# Reading a nanobody interface on an HdeA/HdeB family protein

The nanobody in this series covered a mostly helical surface of an HdeA/HdeB family protein from Rhodobacterales. A leucine-rich hydrophobic patch lay in the middle, with a polar, charged edge on one side and a cluster of aromatic residues on the other. Every structure and effect described here was computed, and none came from a binding experiment.

Target sequence: MKHLLTTTVAFMLMTAATTAQAETAQERKARCEAQGEIVTKAVALRLKRTNETKAKEAIKASTEEALQGAIPLLVGYIYTLPRKDLKANDVPAVFIEQCAAFEPE

Starting nanobody: EVQLVESGGGVVQPGGSLRLSCAASGFTSIFSPMYWYRQAAGIERELIATISTSGSTDYVDSVKGRFTISRDNSENTMYLQMNSLRAEDTGLYYCARLRNIYSMEQYWGQGTLVTVSS

A model of the two together, with the target as the first chain:
């Protein structure tokens, strides 16, 4: 008498990769627009010569908790850019467009 | 080839001190913000300290006043001085640097283990 139990278990483990659900294009656009509001505030504060630490604090105070994790990276990035590039380009609009078009691997 | 390599972790008693290092290599620019994260068992990585290219620093409340982030641009190295260590500071410590702003992807080191126990 032979048991068929062992073959079925191996096939079921293959589906554990379901946790890697990809962001839809609509979800990505919504995220990029929400992060774009942080970028907009960071650019404005940078152009006013607000120091980076105070800019992060001000943006955190006006940002919902779920988005606050992005603040250090987005503000830090904007504060590495030359002020001439911030003045010459619509940085928030470029961010939103490039973010929404970016397809991760 | 870009690399971030952490070192300086170890076992230390509560109230003790450790100094972590993060050596960066292979980057085309040395002028980027850098970050320290920590990860305790069973929880997600937590951002704990940031340092800008100009040396401006930021900390989460749980480490403020005890930890000091610094950088040496001539050695392309970042440091985390950890004082008054507590048991809850136990975990893997990672340095990071932004890779892609659109996905928020970062370059990561492999981590260095800090154990605070009596």
């Amino acid at each position: 008498m032979k048991h068929l139990l062992t073959t079925t278990v191996a096939f079921m483990l293959m589906t554990a990769a379901t946790t890697a659900q990809a962001e839809t294009a609509q979800e990505r656009k919504a995220r990029c627009e929400a992060q774009g509001e942080i970028v907009t505030k960071a650019v404005a504060l940078r152009l006013k010569r607000t120091n980076e630490t105070k800019a992060k604090e001000a943006i955190k105070a006006s940002t919902e908790e779920a988005l606050q994790g992005a603040i250090p990276l987005l503000v830090g990035y904007i504060y590495t850019l030359p002020r001439k590039d911030l003045k010459a380009n619509d940085v928030p609009a470029v961010f939103i467009e490039q973010c929404a078009a970016f397809e991760p691997e | 080839e870009v690399q971030l390599v952490e070192s300086g972790g170890g076992v230390v008693q509560p109230g003790g001190s450790l100094r972590l290092s993060c050596a960066a290599s292979g980057f085309t620019s040395i002028f980027s913000p850098m970050y320290w994260y920590r990860q305790a068992a069973g929880i997600e990585r937590e951002l704990i300290a940031t340092i800008s290219t100009s040396g401006s620093t930021d900390y989460v409340d749980s480490v403020k006043g005890r930890f000091t982030i610094s950088r040496d641009n001539s050695e392309n190295t970042m440091y985390l001085q950890m004082n008054s260590l507590r048991a809850e500071d136990t975990g893997l410590y990672y340095c990071a640097r932004l890779r892609n702003i659109y996905s928020m992807e970062q370059y990561w080191g492999q981590g260095t283990l800090v154990t605070v126990s009596s």

Numbering runs sequentially along each chain rather than following an antibody scheme. In the starting model, the binder's Pro33, Tyr35 and Leu47 rested on the target's central helical stretch, from Pro72 to Thr80. CDR2 met the polar edge at target Thr53 and Lys56, while CDR3 reached from target Leu73 and Leu74 across to Phe95 and Phe102. Each variant was built on the current lead, meaning the best design so far, and compared with it.

## CDR2 and the polar edge

The first variant, p.Ser52Arg, gave a large predicted loss. Binder Ser52 had only grazed target Glu52, and with arginine there the nanobody could not be placed reliably. Although the charges were complementary, the site probably lacked room for so long a side chain.

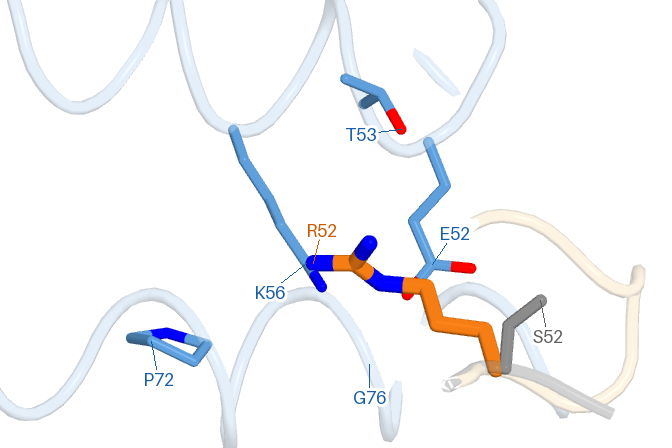
p.Ser52Arg laid onto the earlier pose, with the old side chain gray, the new one orange, and target Glu52, Thr53, Lys56, Pro72 and Gly76 blue. Each close-up shows one of several predicted models, with close polar atoms joined by dashes; the discussion ignores those that don't recur across predictions.

With p.Asp58Glu came another large predicted loss. Binder Asp58 had made light contact with target Thr53 and Lys56, whereas glutamate left the binding mode uncertain. The charge was unchanged, which suggested that the extra length was the problem.

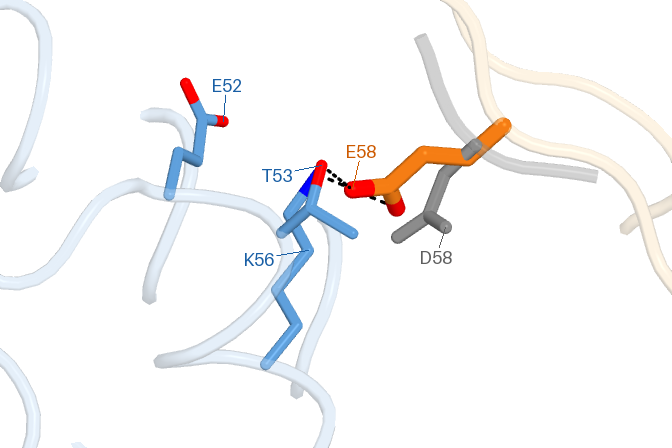
p.Asp58Glu beside target Glu52, Thr53 and Lys56.

The combination p.Thr53Ile/p.Ser56Thr/p.Asp58Glu/p.Asn100Asp also produced a large predicted loss. Binder Ser56 had hydrogen-bonded to target Thr53, and binder Asn100 had leaned on target Phe102. No dependable complex emerged, and since Glu58 had been harmful alone, the other mutations could not be judged.

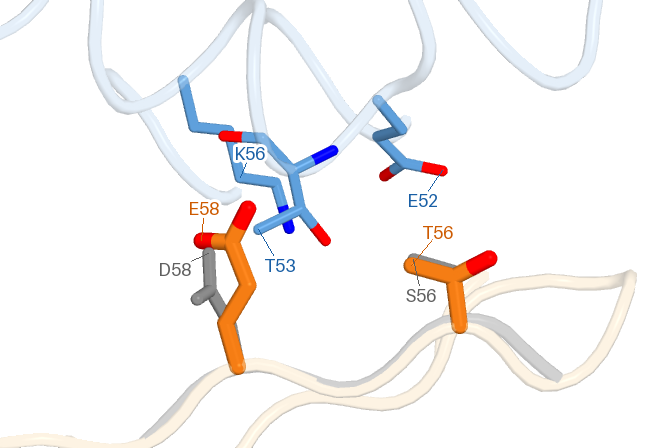
p.Asp58Glu/p.Ser56Thr laid onto the earlier pose, near target Glu52, Thr53 and Lys56.

## CDR3, the hydrophobic patch and the aromatic cluster

Next, p.Met104Leu brought a predicted gain and became the current lead. Both side chains sat against target Ala70, Leu73 and Leu74, so the contacts did not explain the difference. Leucine is branched and less flexible than methionine, and may have covered the same patch with less cost in conformational freedom.

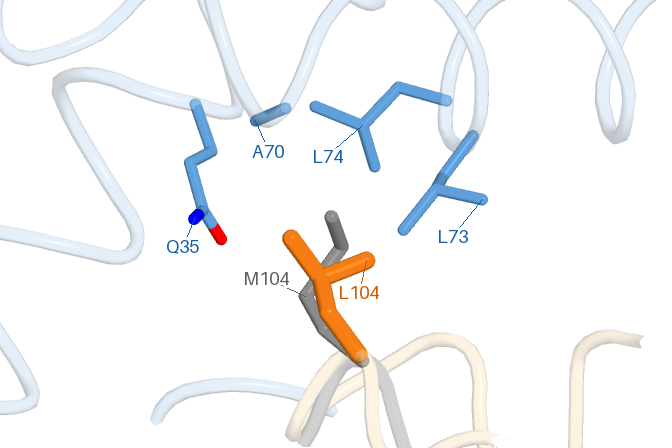
p.Met104Leu with target Gln35, Ala70, Leu73 and Leu74.

For p.Ser52Thr/p.Ser54Asn/p.Ser56Thr/p.Tyr102Phe, the result was a large predicted loss. The three binder serines had little or no target contact in the current lead, while binder Tyr102 had nestled among target Phe95, Gln98, Cys99 and Phe102. The variant had no trustworthy placement, and the damage could have come from either loop.

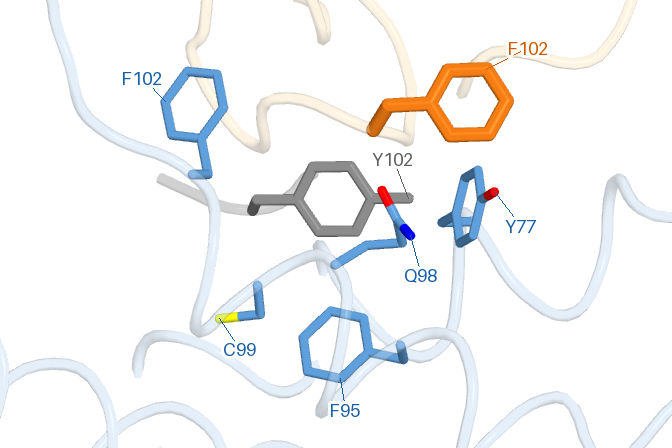
p.Tyr102Phe laid onto the earlier pose, among target Tyr77, Phe95, Gln98, Cys99 and Phe102.

The variant p.Ser52Lys/p.Tyr102Ile/p.Leu104Tyr/p.Gln106Glu likewise showed a large predicted loss. It removed the ring at binder position 102, enlarged positions 52 and 104, and put a charge where binder Gln106 had rested on target Leu73. Any of these might have explained why no convincing complex was found.

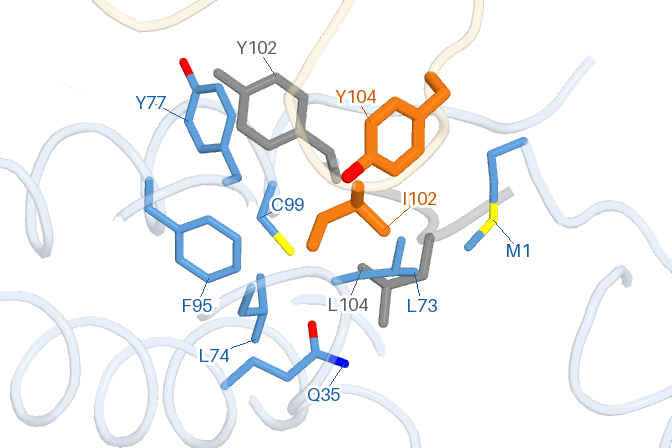
p.Tyr102Ile/p.Leu104Tyr with target residues including Leu73, Leu74, Tyr77 and Phe95.

On its own, p.Ser103Phe led to a large predicted loss. The new ring kept the serine's contact with target Phe102 and also reached target Pro104. Elsewhere, binder Leu98 gained contact with target Tyr77, and binder Tyr102 formed a hydrogen bond to target Gln98. These additions did not explain the outcome, a reminder that more contact need not mean a better design.

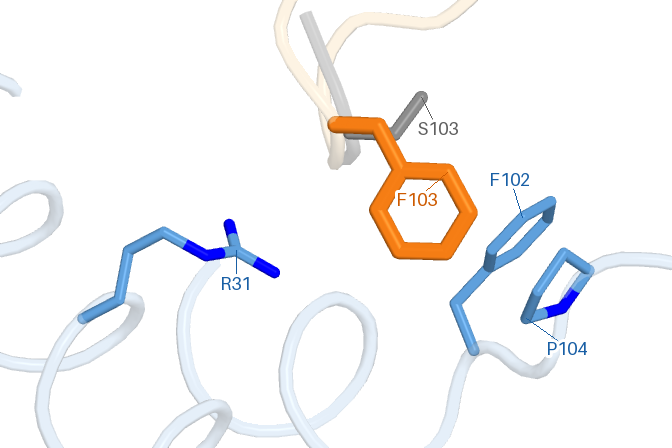
p.Ser103Phe beside target Arg31, Phe102 and Pro104.

Tested alone, p.Asn100Asp gave a predicted loss, though a less severe one. Both residues lay against target Phe102. Their shapes are nearly identical, so the likely cost was placing a negative charge next to a nonpolar ring.

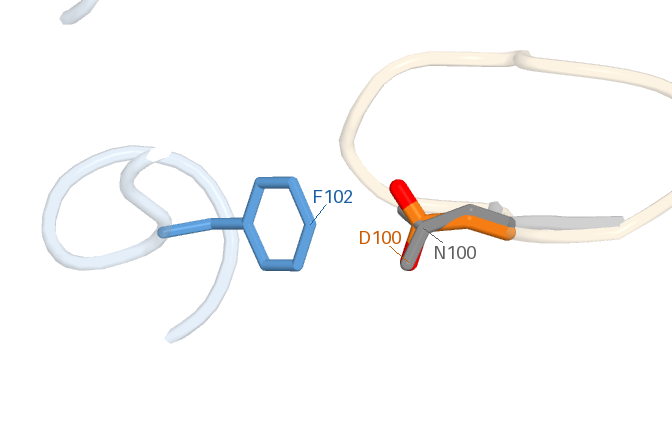
p.Asn100Asp next to target Phe102.

Combining p.Pro33Tyr/p.Tyr35Val/p.Thr57Leu/p.Ile101Trp caused a large predicted loss. Binder Pro33 had covered target Gly76 and Thr80, binder Tyr35 had covered target Pro72 and Leu73, and binder Ile101 had fitted among target Leu74, Tyr77 and Phe95. Binder Thr57 had made a backbone hydrogen bond with target Thr53. Reshaping so much of the interface plausibly spoiled the fit, and the model settled on no clear arrangement.

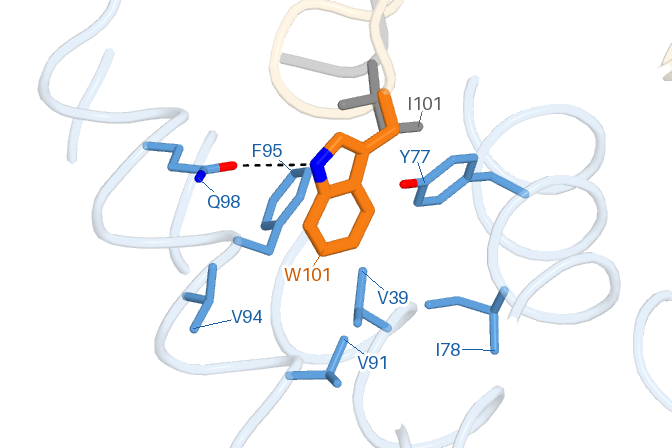
p.Ile101Trp with target residues including Tyr77, Ile78, Val94 and Phe95.

The single mutation p.Tyr102Phe resulted in a large predicted loss. The backbone hydrogen bond with target Arg31 survived, as did the packing against target Phe95, Gln98, Cys99 and Phe102. The tyrosine hydroxyl therefore seemed to matter, for a reason the contacts did not reveal.

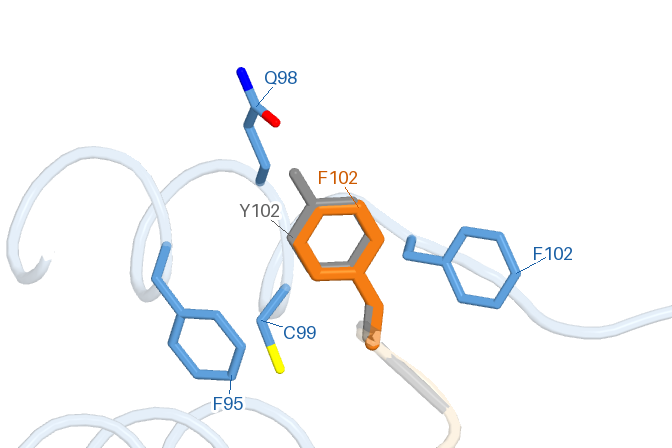
p.Tyr102Phe among target Phe95, Gln98, Cys99 and Phe102.

## The central helix and its rim

In CDR1, p.Pro33Gly produced a large predicted loss. Glycine gave up the proline's contacts with target Gly76 and Thr80, and new CDR2 contacts with target Glu52 and Pro72 did not compensate. A glycine in a helix leaves a shallow hollow, and the compact proline ring probably filled the one at target Gly76.

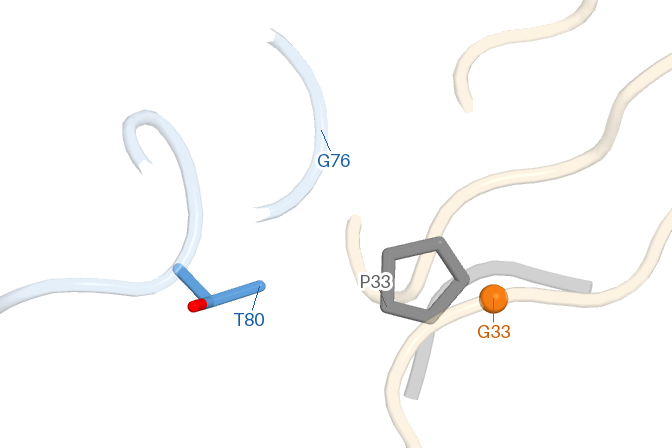
p.Pro33Gly opposite target Gly76 and Thr80.

The set p.Ser29Ile/p.Ser32Tyr/p.Ser52Gly/p.Arg99Lys delivered a predicted gain, and all four mutations were carried forward. Binder positions 29, 32 and 99 had no persistent target contact before or after, and position 52 still only brushed target Glu52. Binder Tyr35, however, acquired a hydrogen bond to the backbone of target Pro72. The loops may have settled differently, but no single mutation could be credited.

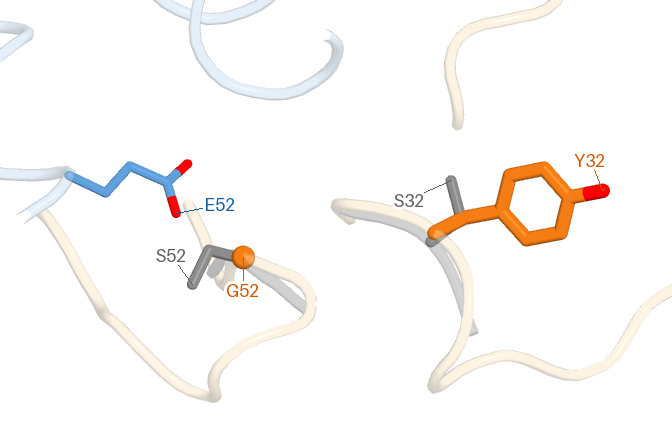
p.Ser52Gly/p.Ser32Tyr shown with target Glu52.

Against this new lead, p.Ser56Lys gave a large predicted loss. The serine had skimmed target Glu52 and Thr53, whereas the lysine just reached target Asn51. Binder Asp58 also lost its hydrogen bond and packing with target Thr53, along with its salt bridge to target Lys56. The long, charged side chain apparently disturbed how the loop sat.

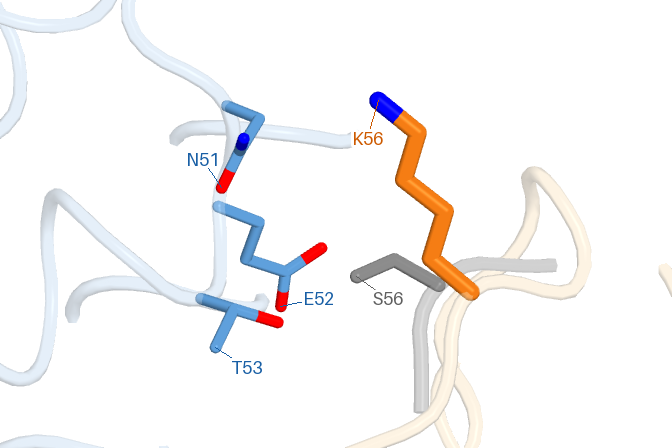
p.Ser56Lys near target Asn51, Glu52 and Thr53.

With p.Ser54Asn/p.Leu98Lys/p.Tyr102Val/p.Ser103Ile, the predicted loss was again large. No reliable complex remained to inspect. Losing the binder's Tyr102 ring from the aromatic cluster was one plausible cause, although added bulk at binder position 103 or a new charge near target Leu73 could also have contributed.

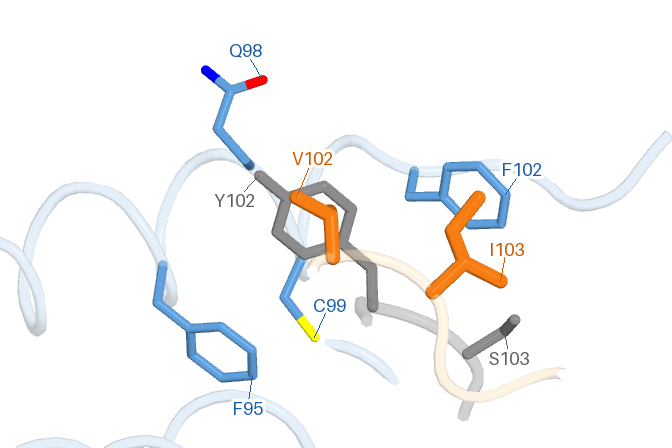
p.Tyr102Val/p.Ser103Ile laid onto the earlier pose, beside target Phe95, Gln98, Cys99 and Phe102.

The mutation p.Leu104Ala brought a large predicted loss. Where leucine had spanned target Ala70, Leu73 and Leu74, alanine scarcely reached Leu73. The hydrogen bonds from binder Tyr35 to target Pro72 and from binder Asp58 to target Thr53 also disappeared, suggesting that the leucine helped seat the wider interface.

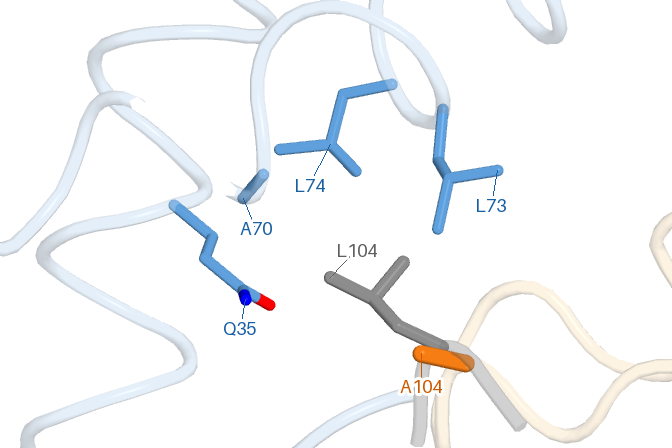
p.Leu104Ala with target Gln35, Ala70, Leu73 and Leu74.

Back in CDR2, p.Asp58Thr yielded a predicted gain and became the current lead. Threonine stayed against target Thr53 but gave up the aspartate's hydrogen bond to it and the salt bridge to target Lys56. That lysine instead hydrogen-bonded to binder Thr50. Salt bridges carry a desolvation cost, so a short, neutral residue may have suited this edge better, consistent with the poor showing of the longer glutamate.

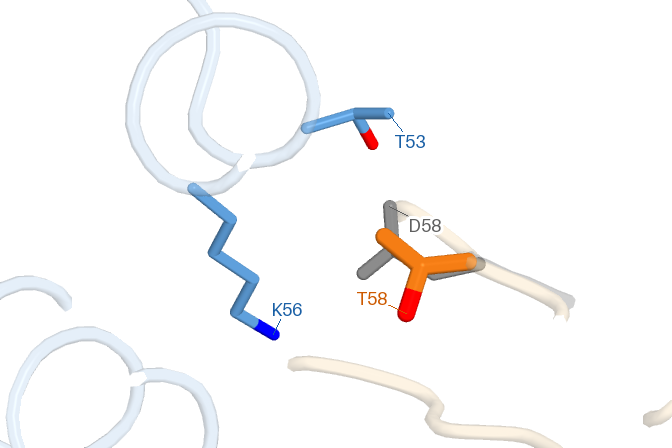
p.Asp58Thr beside target Thr53 and Lys56.

For p.Thr53Leu, a large predicted loss followed. The binder's threonine had lightly touched target Tyr79 and Thr80. Leucine pressed more fully on target Thr80, but binder Ile101 lost contact with target Phe95, perhaps because the extra bulk tilted the nanobody.

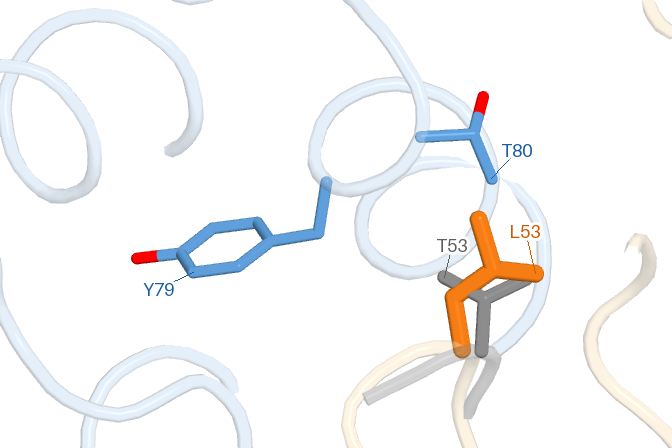
p.Thr53Leu near target Tyr79 and Thr80.

The variant p.Leu104Thr showed a large predicted loss. Leucine had covered target Ala70, Leu73 and Leu74, and with threonine the binding position became uncertain. Threonine was probably both too short and too polar for that patch.

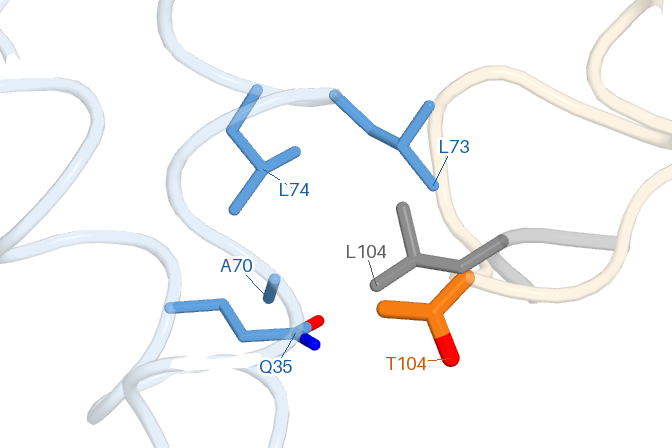
p.Leu104Thr with target Gln35, Ala70, Leu73 and Leu74.

## The whole interface

The best design overall carried p.Ser29Ile/p.Ser32Tyr/p.Ser52Gly/p.Asp58Thr/p.Arg99Lys/p.Met104Leu. It represented a large predicted gain over the start, and its interface was modelled with confidence.

Final nanobody: EVQLVESGGGVVQPGGSLRLSCAASGFTIIFYPMYWYRQAAGIERELIATIGTSGSTTYVDSVKGRFTISRDNSENTMYLQMNSLRAEDTGLYYCARLKNIYSLEQYWGQGTLVTVSS

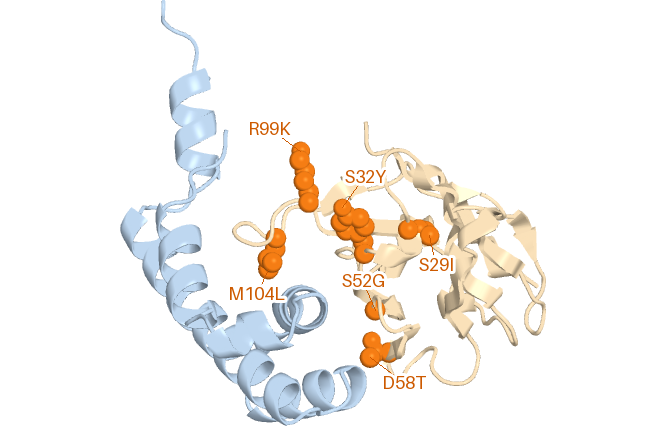
The final complex, with the target pale blue, the binder pale orange, and side chains that differ from the start as orange spheres.

The predictions favored a binder anchored by closely fitting nonpolar and aromatic side chains. In CDR3, that meant leucine at 104 on the hydrophobic patch and tyrosine at 102 in the aromatic cluster, where even phenylalanine fell short. In CDR1, it meant proline at 33 over target Gly76. Binder Tyr35 and Ile101 also carried central contacts, though neither was tested alone.

Around this core, the predictions favored small, uncharged binder residues: threonine at 53 and 58, serine at 56 and 103, and asparagine at 100. Glycine at 52 fitted the pattern but was never isolated. They disfavored long or bulky side chains at 52, 53, 56, 58 and 103, a negative charge at 100, and a short or polar residue at 104.